User: The target is a RusA family endonuclease: MKVFLVIDGEPVGKERPRMNSITKRIYTPNKTRDYEELIKWLYQSKVKYRFTGYIKMTLRCYYSIAKSNSKKIKEQKRNNVLRPNKKPDIDNVVKIIADSLNEIAYKDDTQIVEVVASKYYSDKPRVEVILEDVI

The starting binder is a nanobody: QWQLVESGGGLVQAGGSLRLSCTASGFTVRDYNMGWYRQTAGNEREWVAFILIGGTTAYADSVKGRFTISRDNAKNTVYLQMNSLKPEDTAVYYCAARAYGSSTASWGQGTPVTVSS

Where do they meet?

Model: Mainly along a target helix running from Arg33 to Lys46, which presents acidic Asp34 and Glu37 beside hydrophobic Leu38, Trp41 and Leu42. The nanobody covers it with its CDR loops and part of its framework. Numbering is sequential along each chain and follows no antibody scheme. All structures and binding effects here are computed estimates that would take experiments to confirm.

User: The binder's Leu52, in CDR2, rests against target Asp34, Glu37 and Leu38. Is phenylalanine in its place likely to harm binding?

Model: No, it is predicted to help, and this variant becomes the incumbent, the best design so far. Phe52 keeps those contacts and also reaches target Trp41. Elsewhere, binder Trp47 meets target Lys46, and binder Asp61 comes near the similarly charged target Asp8. The broad ring probably fills this partly hydrophobic patch better than leucine does.

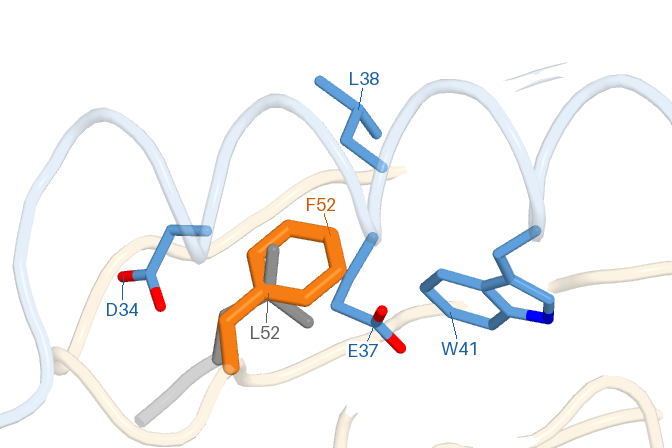
Phenylalanine in place of Leu52, with the old side chain gray, the new one orange, and target Asp34, Glu37, Leu38 and Trp41 blue. Here and below, any dashes link polar atoms that lie close in one sampled model; the text follows the consensus of the predictions, so the two can differ.

User: In the binder, CDR2's Thr56 touches target Asp34 and hydrogen-bonds to it through backbone and side chain, while CDR3's Arg98 and the backbone at Ser103 bond to target Gln44. What is the net effect of leucine in place of Thr56, lysine in place of Arg98 and leucine in place of Ser103?

Model: A net gain in predicted binding, so all three are carried forward. Leu56 gives up the side-chain bond but otherwise stays on target Asp34 and adds target Leu38. Lys98 and Leu103 keep the bonds to Gln44 while lying against target Trp41 and Ile104, respectively. Added hydrophobic contact is a plausible reason, though no single substitution can take the credit.

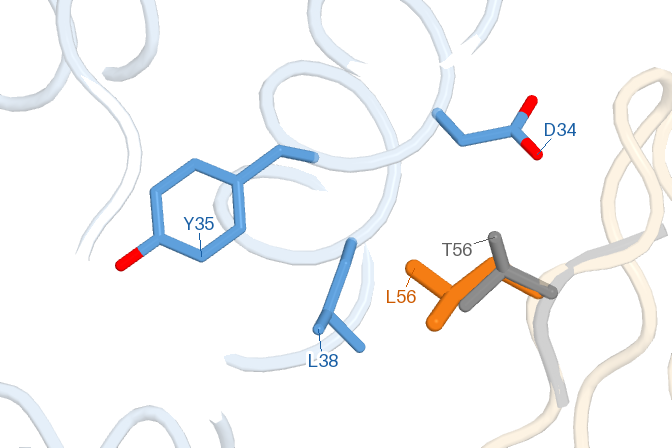
Leucine in place of Thr56, beside target Asp34, Tyr35 and Leu38.

User: Binder Gly35, in CDR1, only grazes target Trp41. How does arginine in its place compare with the incumbent?

Model: It is predicted to underperform by a wide margin. Arg35 makes no more of Trp41 than glycine does. Meanwhile, binder Glu44 loses its salt bridge to target Lys48, and binder Trp47 leaves target Leu42 and Ser45. There may be too little room for a long, charged side chain without shifting the framework.

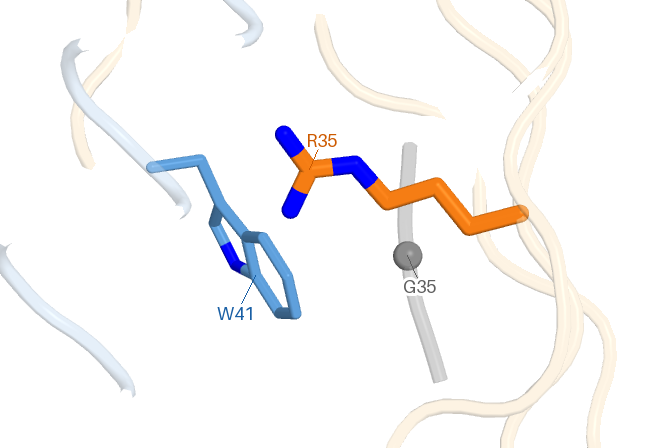
Arginine in place of Gly35, beside target Trp41.

User: Binder Phe52 contacts target Asp34, Glu37, Leu38 and Trp41. Rank leucine in its place against the incumbent: which is expected to bind more strongly?

Model: The incumbent is predicted to be far stronger. In this background Leu52 reaches all the same residues, so merely touching Trp41 is not enough. The backbone hydrogen bonds from binder Gly55 and Leu56 to target Asp34 disappear, which suggests that the ring helps seat CDR2. Binder Asp61 also moves away from target Asp8, but any relief of repulsion evidently fails to compensate.

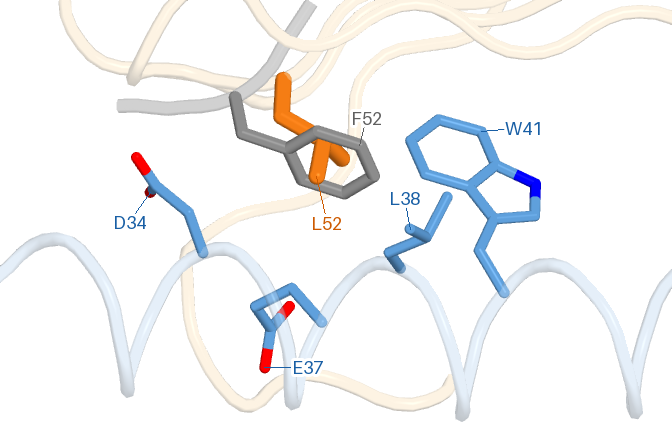
Leucine in place of Phe52, with target Asp34, Glu37, Leu38 and Trp41.

User: Binder Gly101, in CDR3, makes a backbone hydrogen bond to target Glu37. Does tyrosine in its place improve recognition of the target?

Model: No, predicted recognition worsens sharply. Tyr101 loses that bond and only brushes target Glu36, Glu37 and Lys40. Binder Glu44, Lys98 and Leu103 also lose their respective links to target Lys48, Gln44 and Ile104. Glycine probably allows a close approach or loop shape that a bulky ring prevents.

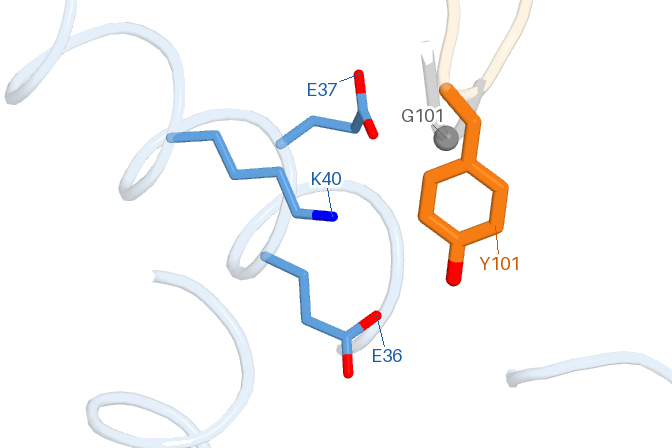
Tyrosine in place of Gly101, near target Glu36, Glu37 and Lys40.

User: Binder Ile53, in CDR2, has only glancing contact with target Arg33 and Asp34. Is leucine in its place likely to be harmful?

Model: No, it is predicted to be neutral, and the incumbent stays. Leu53 settles against target Arg33, but exchanging similar hydrophobic side chains at the edge of the site seems to matter little.

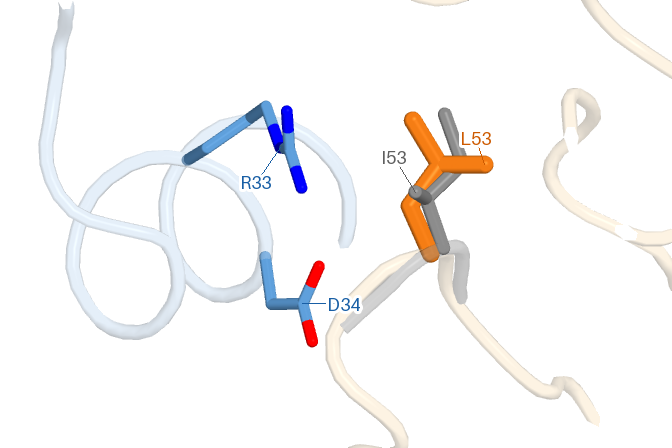
Leucine in place of Ile53, beside target Arg33 and Asp34.

User: What is the net effect of tyrosine in place of binder Phe52, whose ring lies against target Asp34, Glu37, Leu38 and Trp41?

Model: A large net loss in predicted binding. Tyr52 keeps the other contacts but loses Trp41, and binder Trp47 parts from target Ser45. The only chemical difference is a hydroxyl, which may be too bulky here or costly to bury without a hydrogen-bond partner.

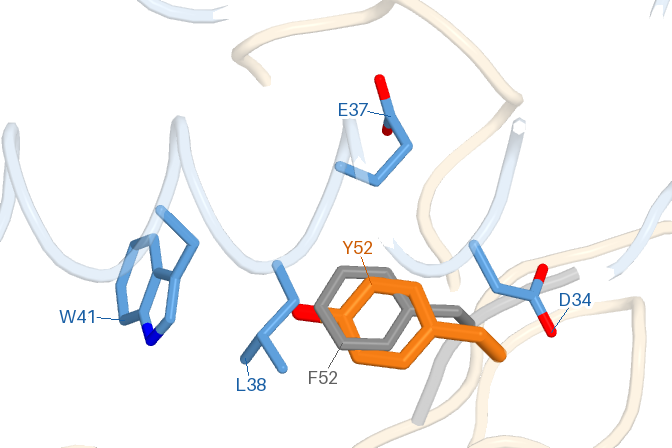
Tyrosine in place of Phe52, with target Asp34, Glu37, Leu38 and Trp41.

User: Binder Ile53 skims target Arg33 and Asp34, and binder Leu56 contacts target Asp34 and Leu38. Binder Tyr100, in CDR3, leans on target Arg33 and Glu37 and hydrogen-bonds to target Glu36. Evaluate a variant with arginine in place of Ile53, histidine in place of Leu56 and phenylalanine in place of Tyr100.

Model: It is predicted to fall far short of the incumbent. The complex cannot be modelled reliably, so contacts offer no explanation, and the loss cannot be assigned to any one substitution.

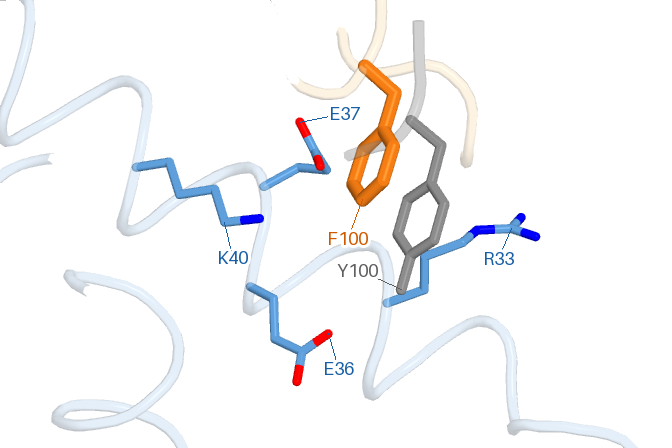
Phenylalanine in place of Tyr100, with target Arg33, Glu36, Glu37 and Lys40.

User: Binder Ala105, in CDR3, has no consistent contact with the target. Which is expected to bind more strongly, the incumbent or a variant with isoleucine in its place?

Model: The variant is predicted to be stronger and becomes the incumbent. Ile105 reaches target Trp41. Binder Tyr37 gains a hydrogen bond to that tryptophan and a contact with target Ser45, while binder Lys98 forms a salt bridge with target Glu37. The larger hydrophobic side chain probably closes a gap beside the indole ring, helping its neighbours settle.

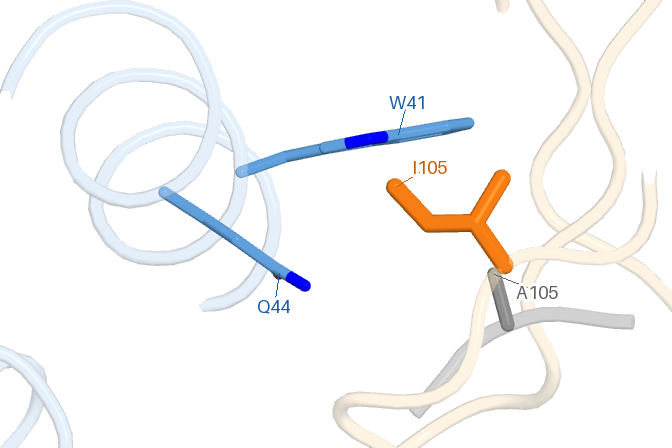
Isoleucine in place of Ala105, beside target Trp41 and Gln44.

User: Binder Gly35 lightly touches target Trp41, binder Gly101 bonds through its backbone to target Glu37, and binder Ile105 rests on Trp41. Does recognition improve with isoleucine in place of Gly35, asparagine in place of Gly101 and tyrosine in place of Ile105?

Model: No, predicted recognition worsens. Ile35 still only grazes Trp41, Asn101 trades the Glu37 bond for one to target Lys40, and Tyr105 finds no lasting partner. Binder Trp47 gains contact with Trp41, but binder Asn33 loses it, and binder Tyr37 loses its hydrogen bonds to target Trp41 and Ser45. A disturbed fit around the tryptophan may be responsible, though the substitutions' separate effects are unresolved.

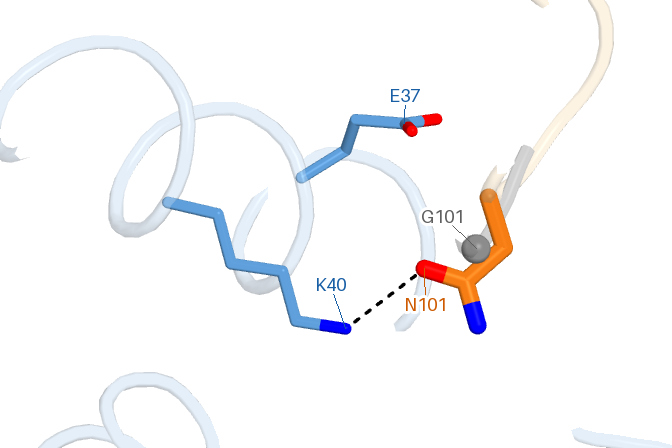
Asparagine in place of Gly101, near target Glu37 and Lys40.

User: Binder Lys98 lies along target Trp41 and forms a salt bridge with target Glu37. Is methionine in its place likely to harm binding?

Model: Yes, it is predicted to be harmful. Met98 preserves the Trp41 contact but has no charge to offer Glu37. Binder Asn33 and Tyr37 also stop packing against Trp41, and Tyr37 loses its bond to target Ser45. Lysine may suit this spot because it combines a hydrocarbon stem for the ring with a positive tip for the acid.

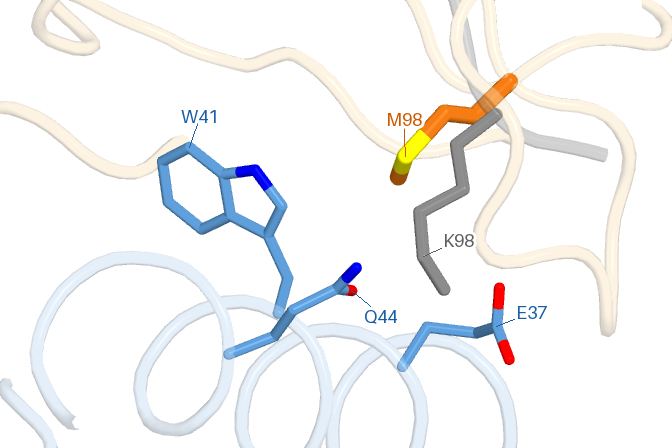
Methionine in place of Lys98, with target Glu37, Trp41 and Gln44.

User: Binder Gly54, in CDR2, makes a backbone hydrogen bond to target Asp34. What is the net effect of asparagine in its place?

Model: A large loss in predicted binding. No dependable bound arrangement emerges, so the new contacts are unknown. One possibility is that the turn around Asp34 needs glycine's small size and backbone freedom.

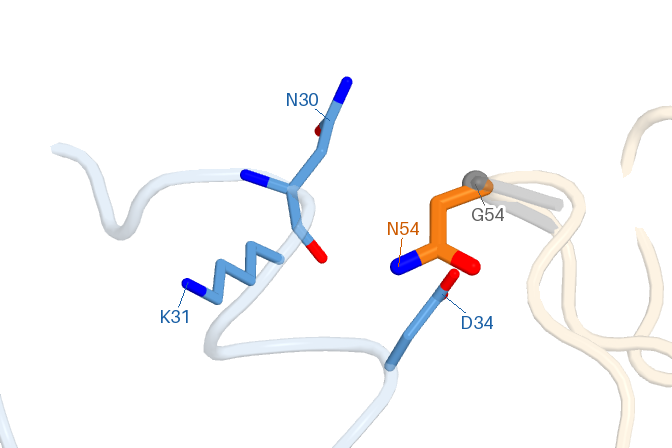
Asparagine in place of Gly54, laid onto the earlier design's pose, with target Asn30, Lys31 and Asp34.

User: Binder Met34, in CDR1, makes marginal contact with target Trp41. How does valine in its place compare with the incumbent?

Model: It is predicted to roughly match the incumbent, which is retained. Val34 is just as marginal to Trp41. Binder Tyr37 stops packing against target Ser45, and the salt bridge between binder Lys98 and target Glu37 disappears without evident cost. That cautions against explaining the result at position 98 by the salt bridge alone.

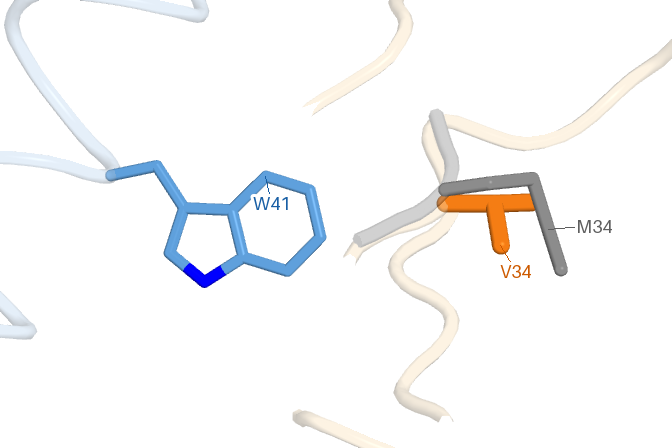
Valine in place of Met34, near target Trp41.

User: Binder Tyr100 sits against target Arg33 and Glu37. Rank arginine in its place against the incumbent.

Model: Neither leads; their predicted binding looks equivalent, and tyrosine stays. Arg100 keeps both contacts, although it brings a positive charge close to target Arg33. Its long side chain may replace the ring's packing, with nearby target acids perhaps offsetting the repulsion.

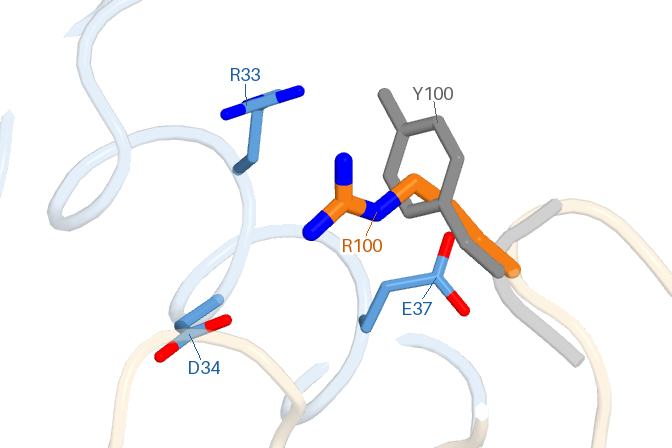
Arginine in place of Tyr100, with target Arg33, Asp34 and Glu37.

User: Binder Phe52 spans target Asp34, Glu37, Leu38 and Trp41. Does isoleucine in its place improve recognition?

Model: No, recognition is predicted to worsen. Ile52 keeps the other contacts but misses Trp41. Binder Gly55 and Leu56 lose their backbone bonds to target Asp34, and binder Tyr37 loses its bond to target Ser45. Taken with leucine and tyrosine, this suggests that the position suits a flat, entirely nonpolar ring.

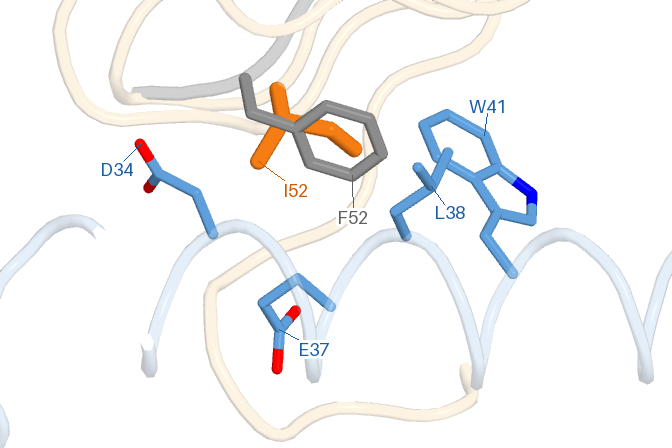
Isoleucine in place of Phe52, with target Asp34, Glu37, Leu38 and Trp41.

User: Which design ranks best overall?

Model: The nanobody carrying Phe52, Leu56, Lys98, Leu103 and Ile105. It is predicted to bind far better than the start, and its interface is modelled with confidence.

Its sequence is: QWQLVESGGGLVQAGGSLRLSCTASGFTVRDYNMGWYRQTAGNEREWVAFIFIGGLTAYADSVKGRFTISRDNAKNTVYLQMNSLKPEDTAVYYCAAKAYGSLTISWGQGTPVTVSS

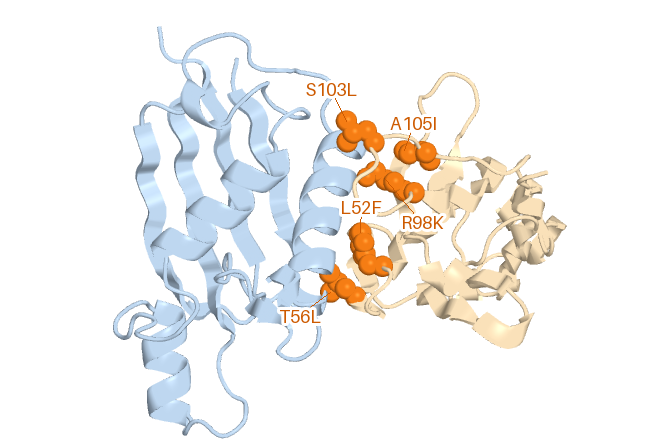
The whole final complex, with the target pale blue, the binder pale orange and the side chains that differ from the start as orange spheres.

User: What does this target want from a binder?

Model: The predictions favor close hydrophobic cover over target Leu38, Trp41 and Leu42, bordered by polar contacts. On the binder, the clearest preferences are phenylalanine at 52, isoleucine over alanine at 105, and lysine over methionine at 98. Leucines at 56 and 103 extend the cover, though their support comes only as a group with Lys98. Binder Tyr37, Trp47 and Phe50 supply further aromatic contact, Asn33 bonds to target Glu37, and binder Glu44 and Lys64 pair with target Lys48 and Asp8, but none of these is varied.

The predictions also favor keeping glycine at binder positions 54 and 101, where the backbone bonds to target Asp34 and Glu37, and at 35, where room seems limited. Binder positions 34, 53 and 100 tolerate valine, leucine and arginine, respectively, without gain. The changes to avoid are larger side chains at those glycines, leucine, isoleucine or tyrosine at 52, and uncharged methionine at 98.